A valine stood out at this site on gamma-glutamylcyclotransferase from Gammaproteobacteria, a small hydrophobic side chain on a helix otherwise presenting charged and polar ones. Facing it was a 72-residue helical minibinder.

The target sequence: MPSVTNYYFGYGSNLSKDQMFVRCPESSYLTSGRLSDYSWFINTRGYASIRQNLNDFVLGEIFTLTGKDIELLDIYESVAEGMYEKFIMSVSTLNGDIDCLVYVATDNENGQPQAEYIERINHGIKSANLPSAYVQKSIRPFIPES

The starting binder: MELYEDFSDKISEEEFKKLNAEFNEKLLEAFSGSKAFTPEEKEERLERIYEELAKKYNPEAVEKLVSIITRQ

Predicted structure:
Amino acid sequence: MPSVTNYYFGYGSNLSKDQMFVRCPESSYLTSGRLSDYSWFINTRGYASIRQNLNDFVLGEIFTLTGKDIELLDIYESVAEGMYEKFIMSVSTLNGDIDCLVYVATDNENGQPQAEYIERINHGIKSANLPSAYVQKSIRPFIPES
Amino acid sequence: MELYEDFSDKISEEEFKKLNAEFNEKLLEAFSGSKAFTPEEKEERLERIYEELAKKYNPEAVEKLVSIITRQ
């Protein structure tokens, strides 16, 4: 069977293009995106997730993935162990909406970030060039600047 | 690439690409079939991957790759 390319929306440490290219070696960066009606947070395991919240939004990066990339990403996200679940969501871009694979943690409660994760999120913020207003409003309540 | 620069004092860029490719293949082998593993079982499998790769590549580079890349 030929490889299937899917669009993937990353909003956590995979905002770092370097981390994405190492984890998913056949992936390509496509564009930035906006997921409406969700809020970003750190869960009790200390990692990023999102949950539905009308009139809020999540900014992130869209990548193309091959089938092999998705197999690897499922391992990194511990899908088989039930840590993250996979969804298809419509993500807005400058050139229209794209249906993207999105990983959402099953742990839906606020917690504190893992110490090592703080640095990886801050690298992702720089890599994605996220607007400072978004970072201050949505990320900094959980992730100190490092 | 900026992630490689964190490794550049331990491993060449060419060797890093080979290491990363082998690491990802070993992940697919160890975790294929959609079977869920306990935290202990995952740690044991990652430890075996580390041991195998450390025979071929700089052990500090292998340890760093495993610790940085396998976290969410």

Every structure, gain, loss and neutral effect described here was computed, and none was measured. That valine, target V22, met binder helices 1 and 2. Helix 2 continued along target K68, L72 and I75, the following loop reached target E81, and the binder's tail lay by target Y47 and Y84. Each mutant was made from the best design so far, initially the starting binder.

The first mutant combined L3->R, F16->L and F31->M. Binder L3 had touched target D18 and V22, F16 had rested on V22, and F31 on I75. Taken together, the mutations were a predicted loss for binding. M31 still reached target I75, but R3 only grazed D18 and L16 had no lasting contact. Uncovering the hydrophobic V22 was the likely cost.

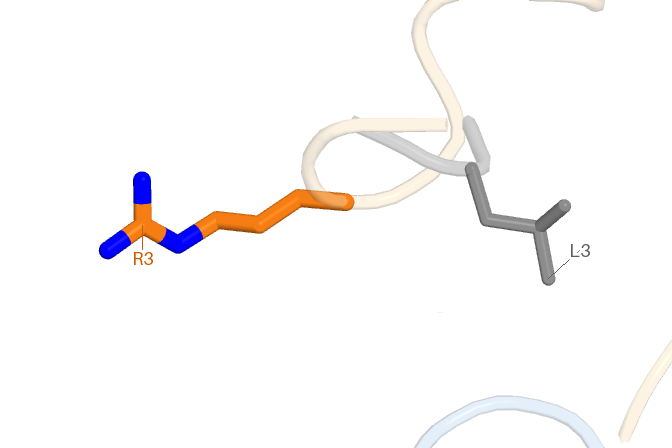
L3->R, with the old binder laid onto the new pose, the old side chain gray and the new one orange; target residues, blue in close-ups, are too distant to appear here. These views use one predicted model apiece and draw its polar contacts as dashes; the text counts only contacts that most of the models share.

Next came L3->I, S34->R and R71->Q. Binder L3 lay against target D18 and V22, loop residue S34 skimmed target A80, and R71 in the tail formed a salt bridge with target E116. What these mutations did to predicted binding was leave it about as it was, and they were not kept. I3 preserved the packing, and R34 remained peripheral. Q71 gave up the salt bridge but touched target Y47 and made a backbone hydrogen bond to R120, perhaps an even trade.

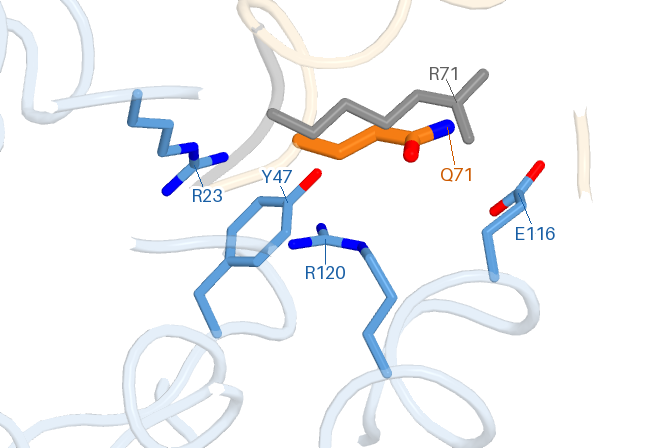
R71->Q with target R23, Y47, E116 and R120.

A36->L enlarged a binder loop residue that sat against target E81. Compared with the best design so far, it was predicted to reduce affinity. The leucine touched target A80 instead, while E81 lost its hydrogen bond to the backbone of binder F37 and its packing with binder K42. The extra bulk probably displaced the loop.

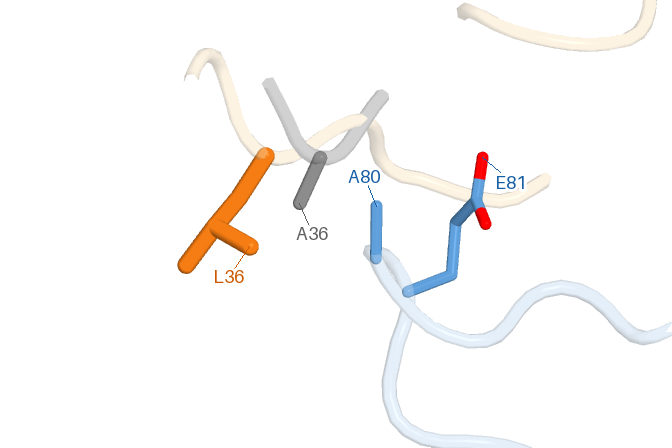
A36->L with target A80 and E81.

N24->W, E25->Y and L28->V all fell in helix 2. N24 had hydrogen-bonded to target Y76 and the V22 backbone, E25 had paired with target K68, and L28 had nestled among target K68, E71 and L72. The mutations left the design a far weaker binder in the prediction. It could not be placed reliably on the target, so no new contacts could explain the result. Two bulky rings beside a shortened side chain may have spoiled the fit of the helix.

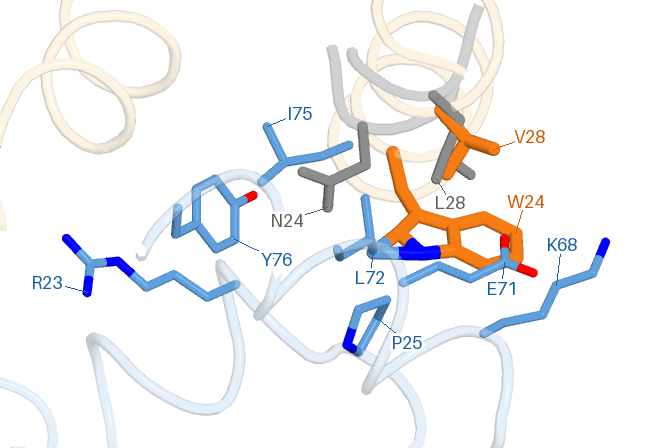
N24->W and L28->V with target R23, P25, K68, E71, L72, I75 and Y76.

Another mutant carried L3->F, N24->L and Q72->P. L3 had covered target D18 and V22, and N24 had touched target L72 alongside its hydrogen bonds. The terminal Q72 had lain against target Y47, E77 and Y84, hydrogen-bonding to R45 and S78 among others. If tested, this mutant would be expected to come out ahead, and it became the best design so far. F3 added target Q19, L24 packed against target P25 and L72, and P72 kept both tyrosines. Hydrophobic packing apparently outweighed the lost hydrogen bonds, though no single mutation could be credited.

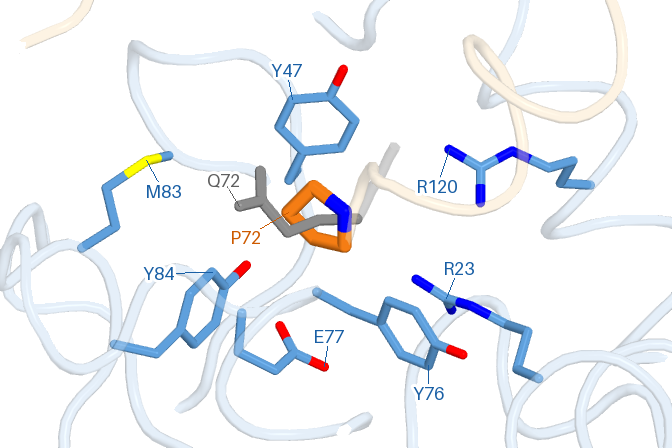
Q72->P with target residues including Y47, E77, Y84 and R120.

L28->Q, I68->H and P72->R followed. L28 occupied the patch of target K68, E71 and L72, I68 in helix 4 brushed target R120, and P72 leaned on target Y47 and Y84. The computed verdict on this mutant was detrimental. Q28 gained a hydrogen bond to target E71 and R72 one to target S78, while H68 stayed marginal. Polar groups must shed water to enter an interface, and these bonds may not have repaid that cost.

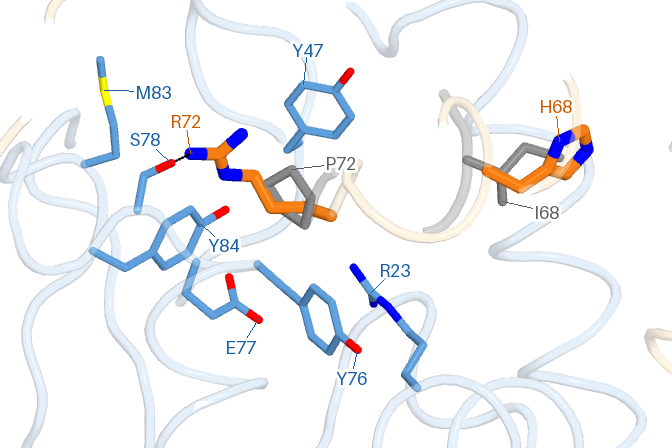
P72->R and I68->H with target residues including Y47, E77, S78 and Y84.

E2->N, F3->N and A36->R were made together. E2 sat near the like charge of target D18, F3 covered target D18, Q19 and V22, and A36 touched target A80 and E81. As modelled, the set amounted to a loss for binding. N2 removed the repulsion and hydrogen-bonded to target H123, but N3 held only D18, and R36 scarcely reached A80. Leaving V22 and loosening the loop plausibly cost more than the new polar contacts returned.

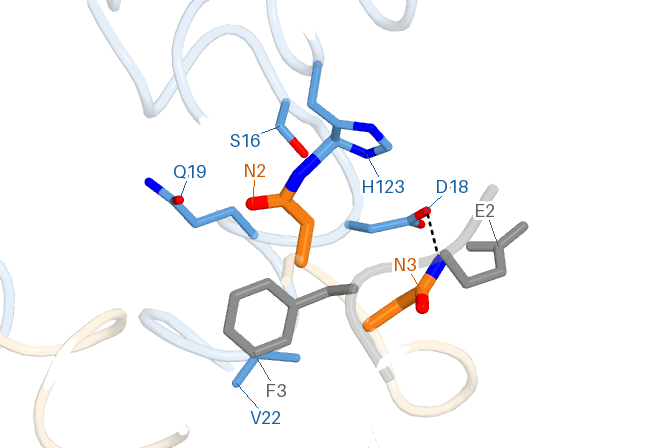
F3->N and E2->N with target S16, D18, Q19, V22 and H123.

E2->F, F3->W and P72->R changed both ends of the binder, where E2 and F3 faced the target helix bearing D18 and P72 met target Y47 and Y84. Their computed effect on binding was to weaken it. F2 reached target H123, W3 kept the partners of F3, and R72 formed a salt bridge with target E77. These contacts did not explain the decline, although arginine at 72 had now appeared in two unfavorable mutants.

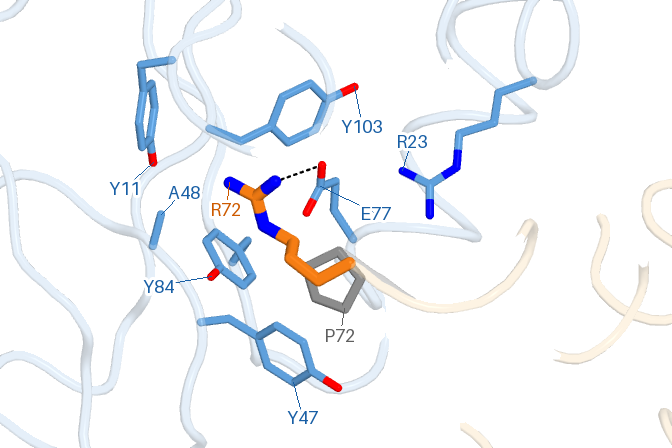
P72->R with target residues including R23, Y47, E77 and Y84.

The mutations F16->V, N20->F and T70->V came next. In helix 2, F16 rested on target V22 and N20 hydrogen-bonded to its backbone, while T70 in helix 4 lightly touched target R23 and Y76. The result was a much weaker predicted binder. V16 lost steady contact, F20 packed against V22 without the hydrogen bond, and V70 changed little. A ring at 20 seemingly could not replace the original pairing of ring and amide.

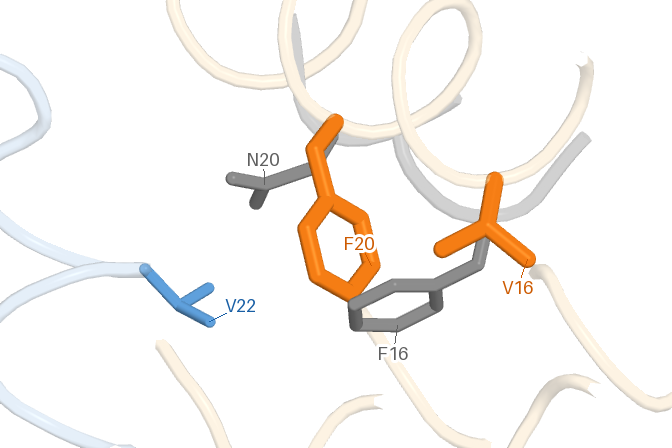
N20->F and F16->V with target V22.

P39->F altered a residue in binder helix 3 that had no consistent contact with the target. Relative to the best design so far, it was predicted to enhance affinity, and it was carried forward. The ring lay against target R45, E81 and M83, whose long side chains offer nonpolar surface even where their tips are charged. That new patch probably outweighed nearby losses, including the salt bridge from binder K42 to target E81.

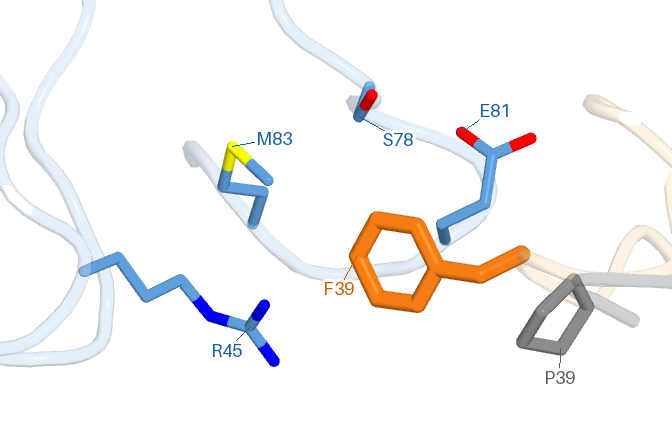
P39->F with target R45, S78, E81 and M83.

L24->I reshaped the helix 2 side chain lying against target P25 and L72. It left the design an about equally good binder by computation, and leucine stayed. I24 kept both partners, suggesting that this spot tolerated different branching in a hydrophobic residue of the same size.

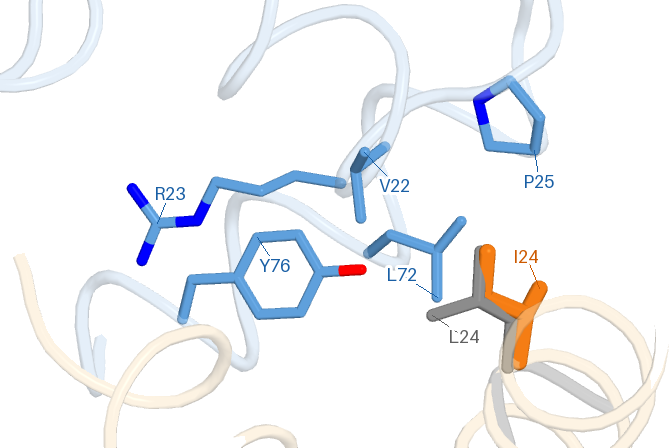
L24->I with target V22, R23, P25, L72 and Y76.

One turn along, L28->F replaced the leucine among target K68, E71 and L72. In a test, it would be expected to fall behind the best design so far. F28 kept K68 and E71 but lost target L72, as did binder L24. The rigid ring was probably too large to let the helices close together.

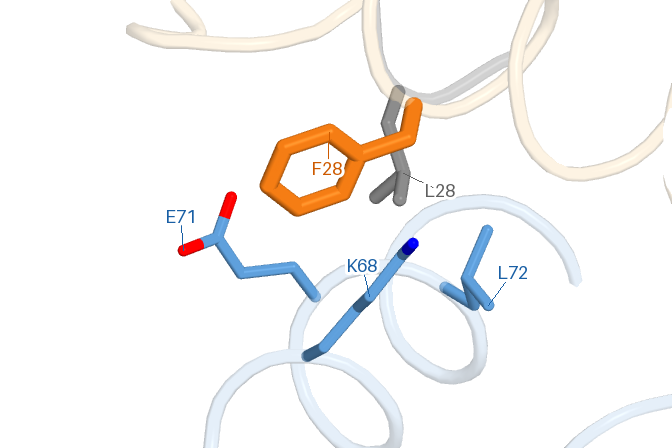
L28->F with target K68, E71 and L72.

S34->A, F37->L and R71->M changed the binder's middle loop and tail. S34 had no stable partner, F37 touched target E81, and R71 paired with target E116. The computed verdict was beneficial, and this became the best design so far. The backbones of binder L37 and A36 hydrogen-bonded to that of target A80, which A34 just grazed. M71 packed against target Y47, E116 and Y117, and binder D6 gained a salt bridge with target R120. A closer loop and a flexible nonpolar chain among the tyrosines may both have helped.

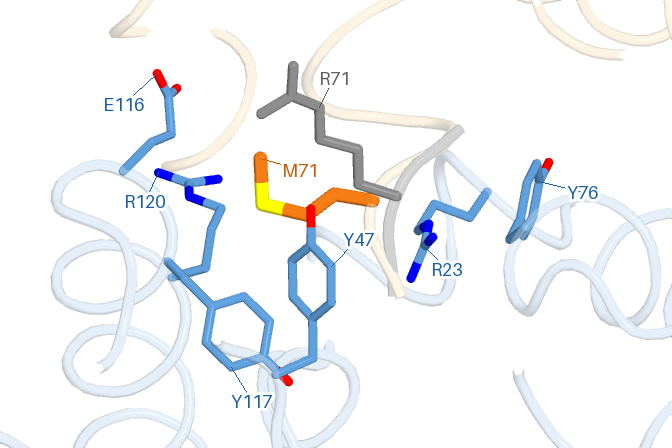
R71->M with target R23, Y47, Y76, E116, Y117 and R120.

L24->V, F39->K and M71->R were then combined. L24 had touched target P25 and L72, F39 target R45, E81 and M83, and M71 target Y47, E116 and Y117. The prediction read as a loss for binding. V24 kept its partners, but K39 made no lasting contact and R71 retained only a backbone hydrogen bond to target R23. Giving up both packed patches was the likeliest cause.

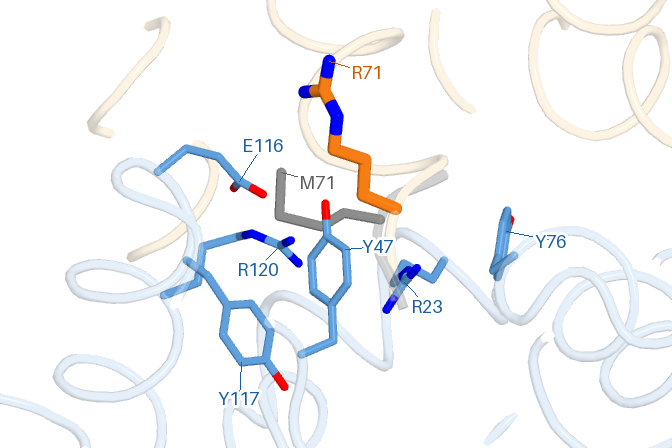
M71->R with target R23, Y47, Y76, E116, Y117 and R120.

F31->A removed the helix 2 ring that rested on target I75. What it did to modelled binding was weaken it. Alanine still touched I75, but presumably buried less of it, and the backbone hydrogen bond between binder A36 and target A80 disappeared.

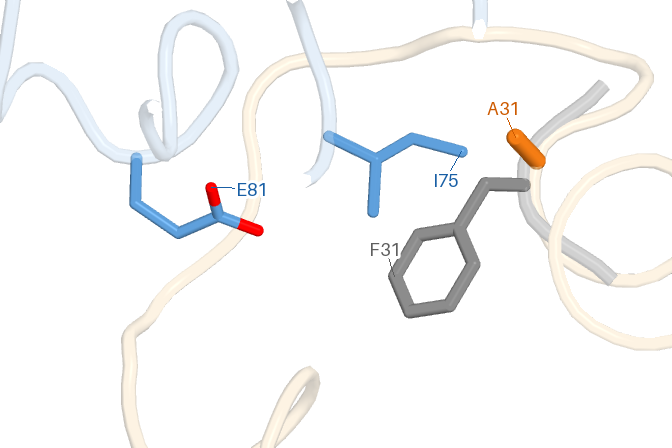
F31->A with target I75 and E81.

M1->Q changed the binder's first residue, which hardly reached target D18. Compared with the best design so far, it was predicted to roughly preserve affinity, and it was not adopted. Q1 settled against D18, but a contact at a presumably mobile chain end seemed to count for little.

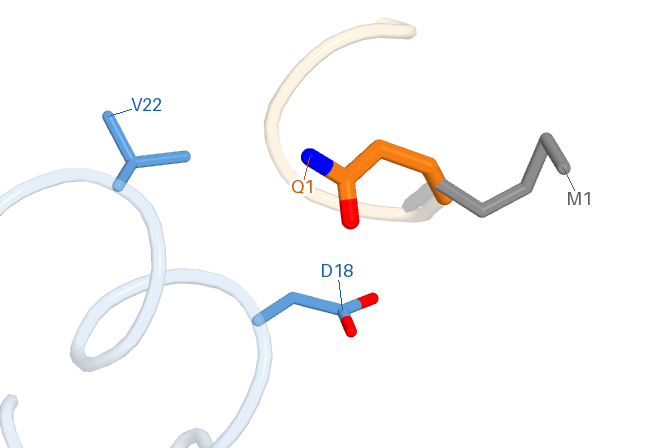
M1->Q with target D18 and V22.

The best design overall carried L3->F, N24->L, S34->A, F37->L, P39->F, R71->M and Q72->P. It was predicted to bind far better than the start, with a confidently modelled interface.

Its sequence: MEFYEDFSDKISEEEFKKLNAEFLEKLLEAFSGAKALTFEEKEERLERIYEELAKKYNPEAVEKLVSIITMP

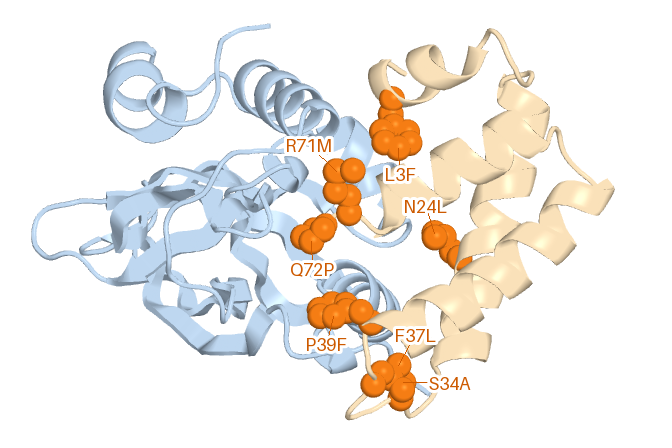
The whole final complex, with the target pale blue, the binder pale orange and the side chains that differ from the start as orange spheres.

The predictions favored well-fitted nonpolar side chains, supported by hydrogen bonds involving the backbone. Around target V22, that meant binder F3 and F16, with N20 bonding to the valine's backbone. Along target L72 and I75, it meant leucine or isoleucine at binder position 24, leucine at 28 and the full ring of F31. Near target A80 and E81, the preferred binder loop had a small A36 beside L37, followed by F39 reaching target R45 and M83. In the tail, binder M71 and P72 suited target Y47, Y117 and Y84. Single mutations supported the choices at 28, 31, 36 and 39 and the tolerance at 24, while the rest were inferred from combinations.

The predictions disfavored extra bulk at binder positions 28 and 36, and trimming the ring at 31. They also went against mutants that shrank F16, put polar residues at 3, or replaced the nonpolar residues at 39, 71 and 72 with positive charges. Although this site carried many charges, an added salt bridge or hydrogen bond was not enough to make a better predicted binder.